Target, a YolD-like family protein from Halanaerobiaceae (possibly one domain of it): MLKDRGNKKWTGLMLTEHRKALRKIWEHRNDIDKPVLDEQQLERLDILIKEAIRDQFKVKMVYYDQRRLYELEGKVSIKGSSLYLDNKSLDKDNIIDLVLI

Starting nanobody: QVQLQESGGGLVQSGGSLRLSCAASRNNESMILMGWYRQAPGNQRELVASINDGGNTNYVDSVKGRFTISRDIAENTVYLQMNSLNPEDTAVYYCKGLYSEGFPVNIYWGKGTQVTVSS

In silico complex, binder last:
């Protein structure tokens, strides 16, 4: 909520631009920075991903995309040089956690 | 280090049953997933069944409805109940375990147990 500065009323132009800024803050209020994994966490993920691909285990993963975390489920595969969960292309660097189901 | 010991293999007639056991030695690592694999002569080793630490199970299609994987947490043992066996199930059966103590995932294999199904 905007606070008036004393008796001064803001103009329609100032109100419009202020409302746009507040909307952007509200729309991104649940955004997070990408979690930073240490070397041991990365090694764990690498092993689990390789095992899941080799034996076609189903996985549940925490995936970072567009400043948010998502829980995804499916089978991991490699097609060419690209990593997939079912038919969705993934960036391996955005996988935050993974469990074999 | 985890050591895996299979038992329960042997010779059985077609239509018969066997129960394989895979005992894991006591250790500081926690089970992530254990699985049974098999290798027939001339073939690649293939997954048969698996169970994770939450009790979720998976089976290859050729054994669904005939084989059941289960776990006894107190005895650190995983079982494979094999019913309605046929000669195509003849193979060496291996136990595999994925374990972790907080850091790297360690992969362990048993030495295998022979299952032979006669016609």
């Amino acid at each position: 909520m905007l606070k008036d500065r004393g008796n001064k009323k803001w103009t329609g132009l100032m109100l419009t631009e202020h409302r746009k800024a507040l909307r952007k803050i509200w729309e991104h209020r649940n955004d997070i920075d990408k979690p930073v994994l240490d070397e041991q966490q990365l090694e764990r993920l690498d092993i689990l991903i390789k095992e899941a691909i080799r034996d076609q285990f189903k996985v549940k993963m925490v995936y970072y995309d567009q400043r948010r975390l998502y829980e995804l489920e499916g089978k991991v595969s490699i097609k060419g040089s690209s990593l997939y969960l079912d038919n969705k292309s993934l960036d391996k660097d955005n996988i935050i956690d993974l469990v074999l189901i | 280090q985890v050591q895996l010991q299979e038992s329960g293999g042997g010779l059985v007639q077609s239509g018969g049953s066997l129960r394989l056991s895979c005992a894991a030695s006591r250790n500081n690592e926690s089970m992530i997933l254990m699985g049974w694999y098999r290798q027939a002569p001339g073939n690649q080793r293939e997954l048969v069944a698996s169970i994770n630490d939450g009790g979720n199970t998976n089976y290859v299609d050729s054994v669904k409805g005939r084989f059941t994987i289960s776990r006894d947490i107190a005895e650190n043992t995983v079982y494979l109940q094999m019913n309605s066996l046929n000669p195509e199930d003849t193979a060496v059966y291996y136990c595999k375990g994925l374990y972790s103590e907080g850091f790297p995932v360690n992969i362990y294999w048993g030495k295998g147990t022979q299952v032979t199904v006669s016609s």

The nanobody's CDR3 lies along a target helix bearing Q40, R44, I47, L48 and E51, while CDR1, CDR2 and the framework meet the target's D55, F57 and L100. All structures and binding effects here are computed predictions, not measurements. Numbering is sequential along each chain, not an antibody scheme. Substitutions are always in the nanobody, and each candidate is built on and compared with the current lead, initially the starting design.

## Candidate 1

What follows from I32→V + L33→N + S100→G? I32 grazes target R44 and L48, L33 packs against target F57 and L100, and S100 hydrogen-bonds to target R44.

The candidate scores far below the start, with no reliable binding arrangement. Lost hydrophobic packing and a lost hydroxyl could both contribute.

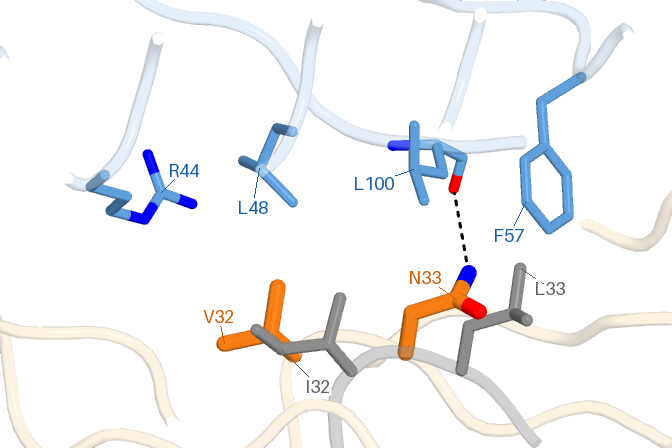
L33→N and I32→V near target R44, L48, F57 and L100, with old side chains gray, new ones orange and the target blue. Throughout, dashed lines are the polar contacts of just the one model drawn; the description keeps to bonds found in a majority of the models.

## Candidate 2

How does I32→Q + L33→Y + V105→W fare? Alongside the two CDR1 changes, it replaces a valine resting on target R44, I47 and L48.

It is predicted to be very harmful, and no convincing complex forms. Two added aromatic rings may crowd the interface.

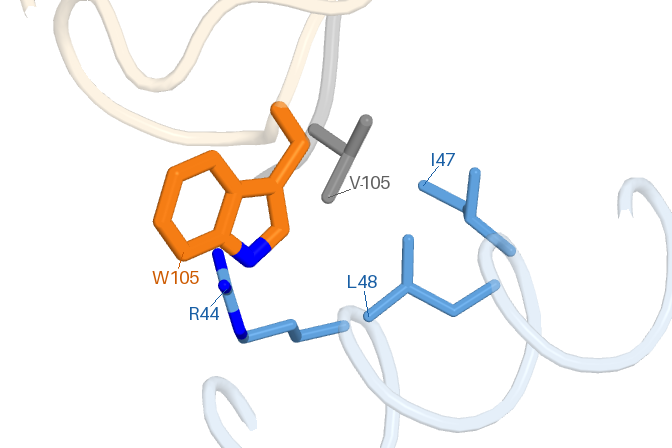
Overlay of V105→W near target R44, I47 and L48.

## Candidate 3

What does F103→L do, where the CDR3 ring lies against target Q40?

It is predicted to be harmless but no gain, so the lead stays. Leucine touches target Q40 and Q41, and its backbone hydrogen-bonds to target R44. A ring seems dispensable here.

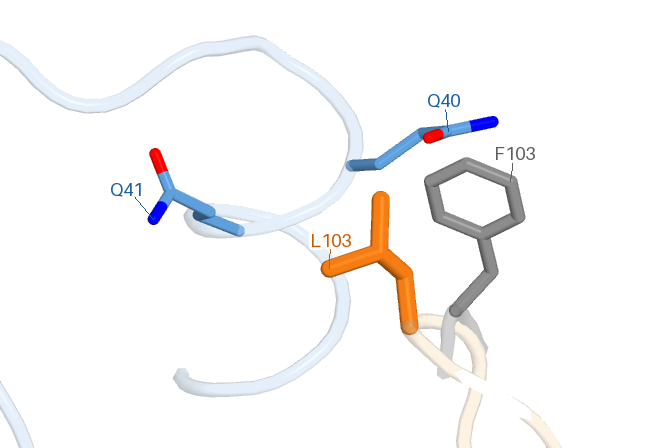
F103→L beside target Q40 and Q41.

## Candidate 4

Does P104→I matter, when this CDR3 proline makes no lasting target contact?

It is expected to enhance affinity greatly and becomes the current lead. Isoleucine only brushes target Q40, while K96 loses its salt bridge to target D55 and V105 leaves target L48. These contacts do not explain the gain; removing proline's backbone constraint may let the loop settle better.

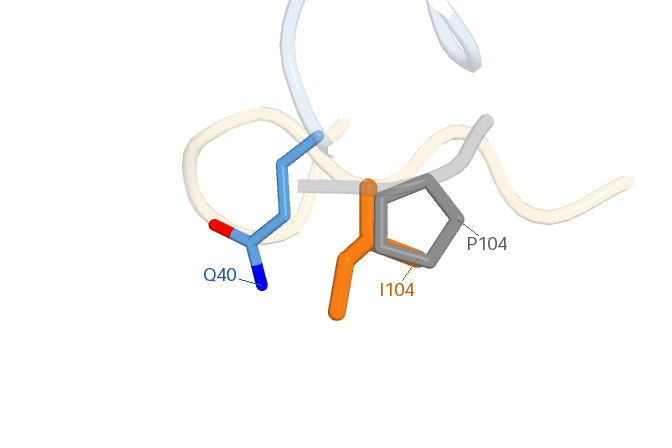
P104→I beside target Q40.

## Candidate 5

What about I32→V + L33→E + I104→V? I32 now packs against target L48, L33 covers target F57 and L100, and I104 skims target Q40.

The candidate scores far below the current lead and cannot be placed confidently. Burying a carboxylate against hydrophobic residues is a plausible cost, though it is not tested alone.

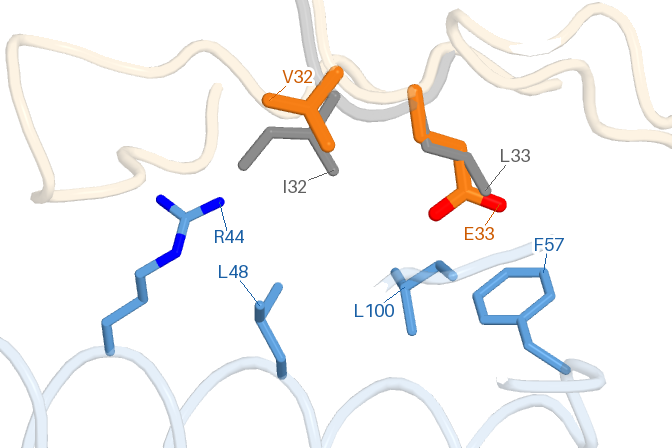
Overlay of L33→E and I32→V near target R44, L48, F57 and L100.

## Candidate 6

How does CDR3 take L98→V + V105→L + I107→R? L98 rests on target E51, V105 on target R44 and I47, and I107 lightly touches target I47 and E51.

The set is expected to reduce affinity sharply, leaving no dependable model of the complex. Shortening L98 or adding a long, charged arginine could disturb the loop's fit.

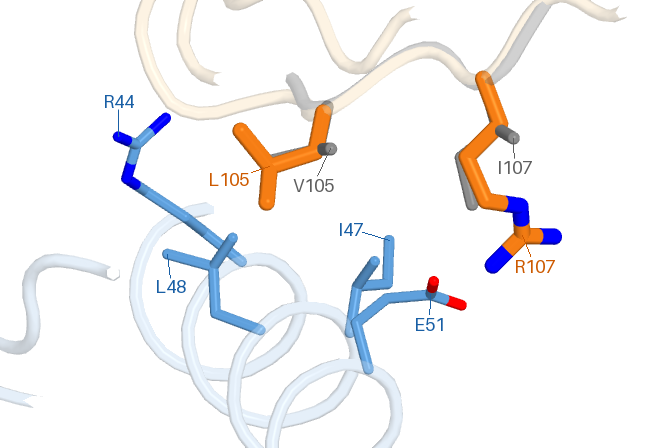
Overlay of I107→R and V105→L near target R44, I47, L48 and E51.

## Candidate 7

What happens with L33→R + S50→H + N58→K? All three original residues meet target F57, with L33 also on target L100 and N58 just grazing F57 and target I101.

A large loss of affinity is predicted, with no trustworthy placement. Three bulkier polar side chains probably suit this hydrophobic patch poorly.

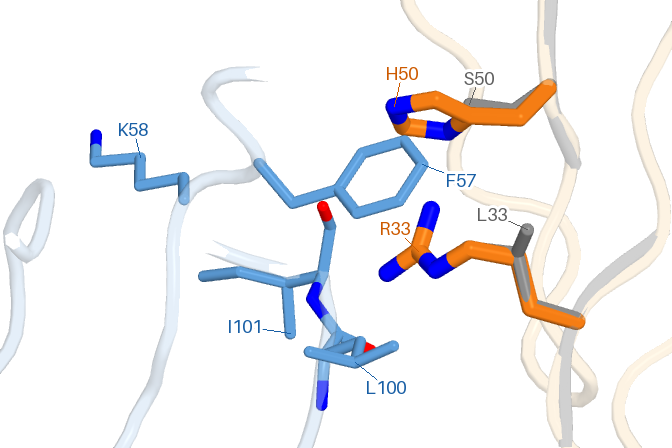
Overlay of L33→R and S50→H near target F57, K58, L100 and I101.

## Candidate 8

What is the effect of V105→P, at the contact with target R44 and I47?

This change alone is predicted to be very harmful, and the binding arrangement becomes uncertain. Proline removes a backbone NH and restricts the chain, which may distort CDR3.

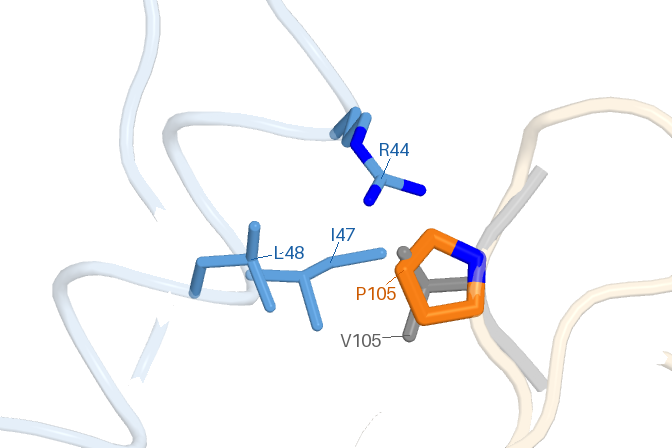
V105→P near target R44, I47 and L48.

## Candidate 9

Where does I32→Y + L33→Y + I104→D land? The outgoing residues touch target L48, target F57 and L100, and, faintly, target Q40, respectively.

It scores far below the current lead, without a credible complex. Neighbouring tyrosines may be too bulky, but the aspartate could share the blame.

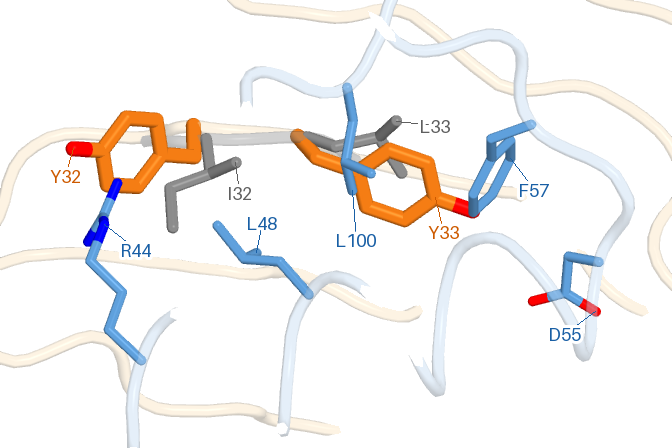
Overlay of I32→Y and L33→Y near target R44, L48, D55, F57 and L100.

## Candidate 10

What comes of I32→E + G54→E + F103→Y? I32 leans on target L48, G54 has no persistent contact, and F103 lies against target Q40 and Q41.

The combination is expected to enhance affinity and becomes the current lead. E32 forms a salt bridge with target R44, and E54 just reaches target K60. Y103 packs against target L15, Q40, Q41 and R44, hydrogen-bonding to Q41 and the target's M14 backbone. K96 regains target D55, while L98's packing on target E51 and S100's bond to target R44 go. Charge pairing and the added hydroxyl may both help, but their shares are unknown.

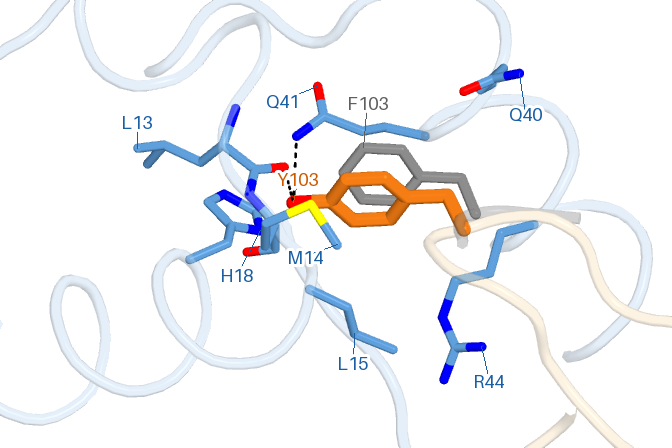
Overlay of F103→Y among target L13, M14, L15, H18, Q40, Q41 and R44.

## Candidate 11

Does T57→L register, at a CDR2 position with no regular target contact?

Affinity is predicted to stay about the same, and the lead is unchanged. Y103 slips off target R44, but the leucine itself touches nothing steadily, which probably explains its indifference.

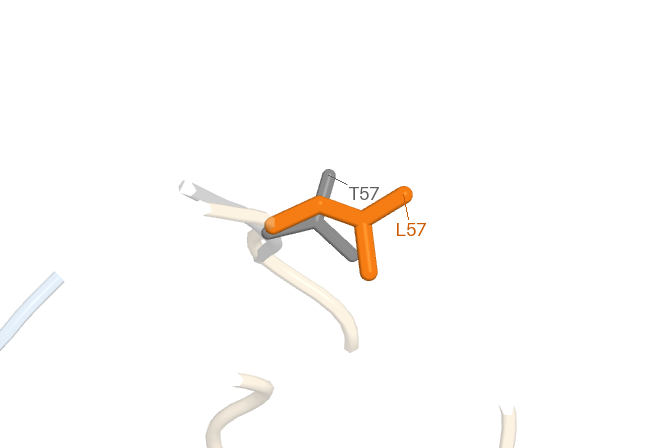
T57→L, with no target residue close enough to draw.

## Candidate 12

What does L33→Q + Y103→K + I107→V bring? It alters the contact with target F57 and L100, the tyrosine's network around target Q41, and I107's packing on target E51.

The candidate scores far below the current lead, and the nanobody shifts. Q33 keeps both partners, K103 touches target Q41 and pairs with target D38, and V107 barely reaches target I47 and E51. The new salt bridge apparently cannot offset poorer packing.

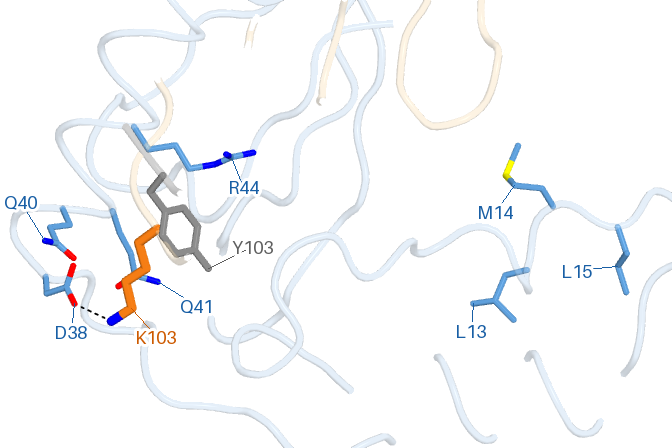
Y103→K near target L13, M14, L15, D38, Q40, Q41 and R44.

## Candidate 13

How about D53→A + T57→L + V105→L? Neither CDR2 residue holds a target contact, while V105 sits on target R44 and I47.

This is predicted to be helpful and becomes the current lead. L105 packs against target I47 and L48, S100 recovers its bond to target R44, and Y103 leaves R44. A53 and L57 remain out of contact. Leucine's longer reach is a plausible cause, although V105→L also appears in candidate 6 and is never isolated.

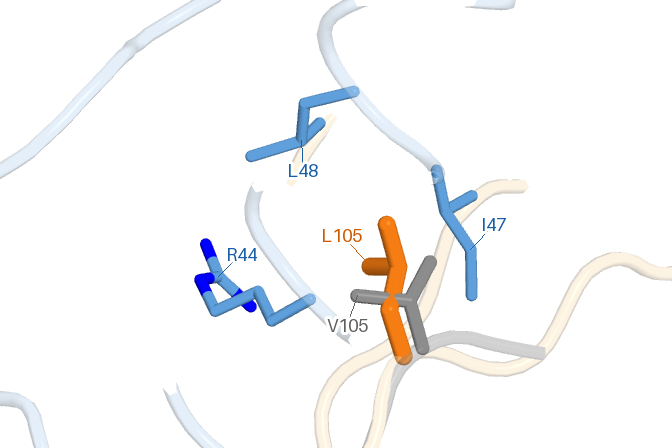
V105→L beside target R44, I47 and L48.

## Candidate 14

What does L33→Y do by itself against target F57 and L100?

It is expected to reduce affinity. Tyrosine keeps both partners and L105 gains target R44, but S100 loses its bond to R44 and I107 leaves target E51. The larger ring may nudge the rest of the interface out of register.

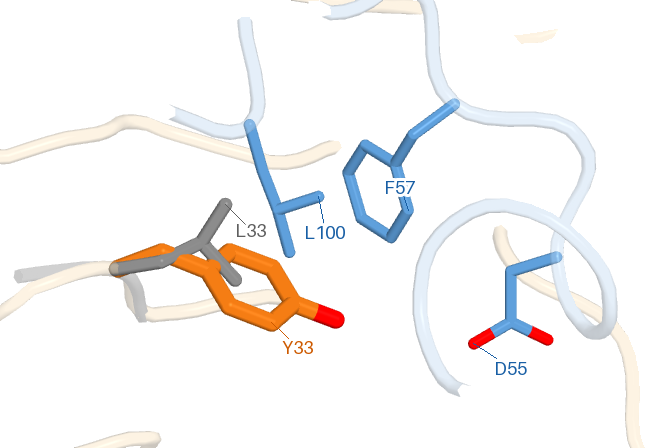
L33→Y near target D55, F57 and L100.

## Candidate 15

What results from L98→P + S100→T + Y103→T? L98 now grazes target L48 and L100, and S100 bonds to target R44. Y103 contacts target L13, M14, L15, H18, Q40 and Q41, hydrogen-bonding to Q41 and the L13 backbone.

The trio is predicted to be very harmful, yielding no well-defined complex. Proline may deform CDR3, though the threonines could contribute.

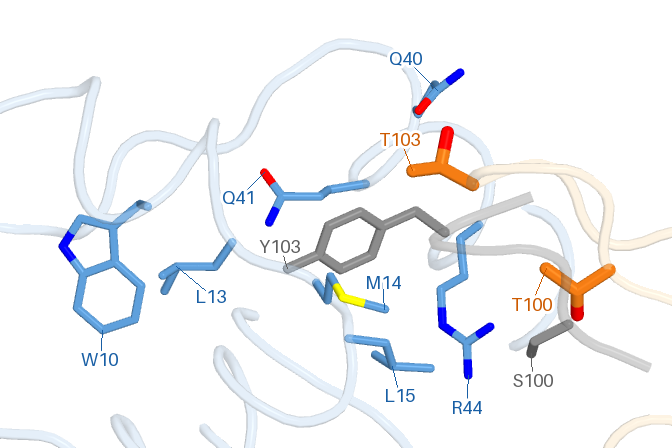
Overlay of Y103→T and S100→T near target W10, L13, M14, L15, Q40, Q41 and R44.

## Candidate 16

How much does L98→S change, given the leucine's light touch on target L48 and L100?

The candidate scores far below the current lead. Serine makes no steady contact, E32 loses target R44, and N52 loses its bond to the target's L100 backbone. Framework R45 gains a backbone hydrogen bond to target R54, and K96 moves away from that like charge. Such scattered changes suggest that L98 supports the interface's shape.

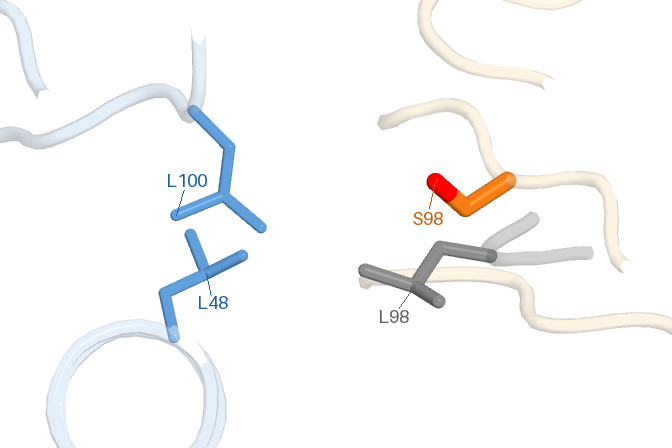
L98→S near target L48 and L100.

## Candidate 17

What does S50→K do where serine tucks against target F57?

It is expected to reduce affinity, so the lead stays. Lysine keeps F57 and hydrogen-bonds to the target's I101 backbone, but the salt bridge that E54 now makes with target K60 disappears. The long side chain may displace CDR2.

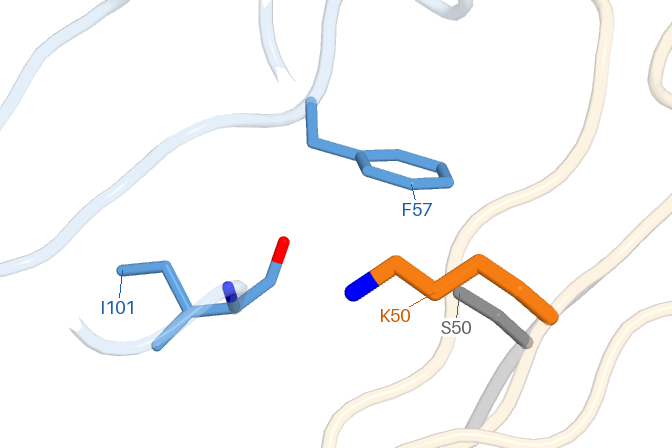
S50→K near target F57 and I101.

## Candidate 18

How does Y103→D compare, replacing the ring that spans target L13 to Q41?

It is predicted to be harmless, scoring about level, and is not carried forward. Aspartate keeps target Q40 and the hydrogen bond to target Q41, but gives up the other contacts and sits near the like-charged target D38. S100 also loses target R44. The tyrosine's extra contacts may be worth less than they appear.

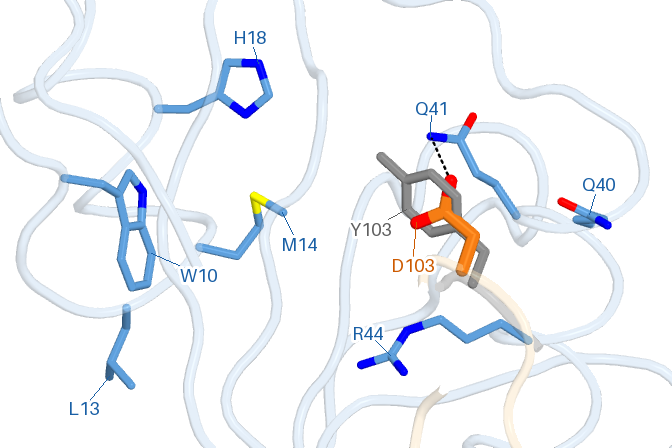
Y103→D near target W10, L13, M14, H18, Q40, Q41 and R44.

## Candidate 19

What follows from N52→G, where asparagine hydrogen-bonds to the target's L100 backbone?

The substitution is predicted to be very harmful. Glycine makes no lasting contact, and E54 loses target K60. Asparagine probably anchors CDR2 to the target's strand.

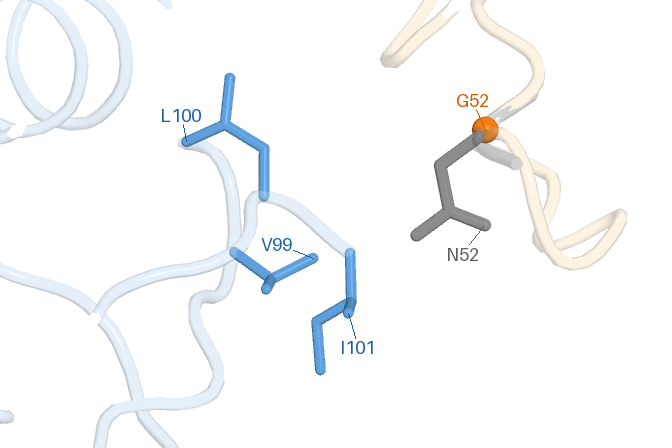
N52→G near target V99, L100 and I101.

## What the target wants

The best design is candidate 13, which scores far above the start and has a confidently modelled interface. It carries I32→E + D53→A + G54→E + T57→L + F103→Y + P104→I + V105→L.

Its sequence: QVQLQESGGGLVQSGGSLRLSCAASRNNESMELMGWYRQAPGNQRELVASINAEGNLNYVDSVKGRFTISRDIAENTVYLQMNSLNPEDTAVYYCKGLYSEGYILNIYWGKGTQVTVSS

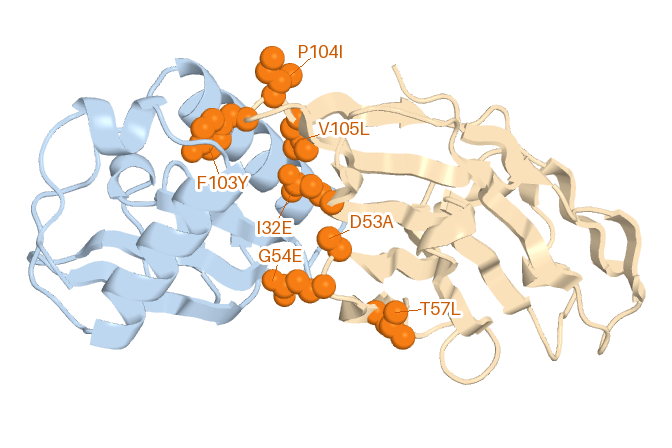
The final complex, with the target pale blue, the nanobody pale orange and side chains differing from the start as orange spheres.

Around target F57 and L100, the predictions favor leucine at nanobody position 33, a small serine at 50 and asparagine at 52 for the backbone hydrogen bond. Along the helix, they favor leucine at 98, isoleucine over proline at 104, and an aliphatic residue at 105 facing target I47 and L48.

The favored design also pairs nanobody E32, E54 and K96 with target R44, K60 and E51, respectively, and bonds Y37 to target D55, though none of these is tested alone. Position 103 is more forgiving, with each neutral swap keeping contact with target Q40 and Q41.

The predictions argue against tyrosine at 33, lysine at 50, proline at 105 and stripping back the side chains at 52 or 98. Polar replacements at 33 appear only in poorly scoring combinations and also warrant caution.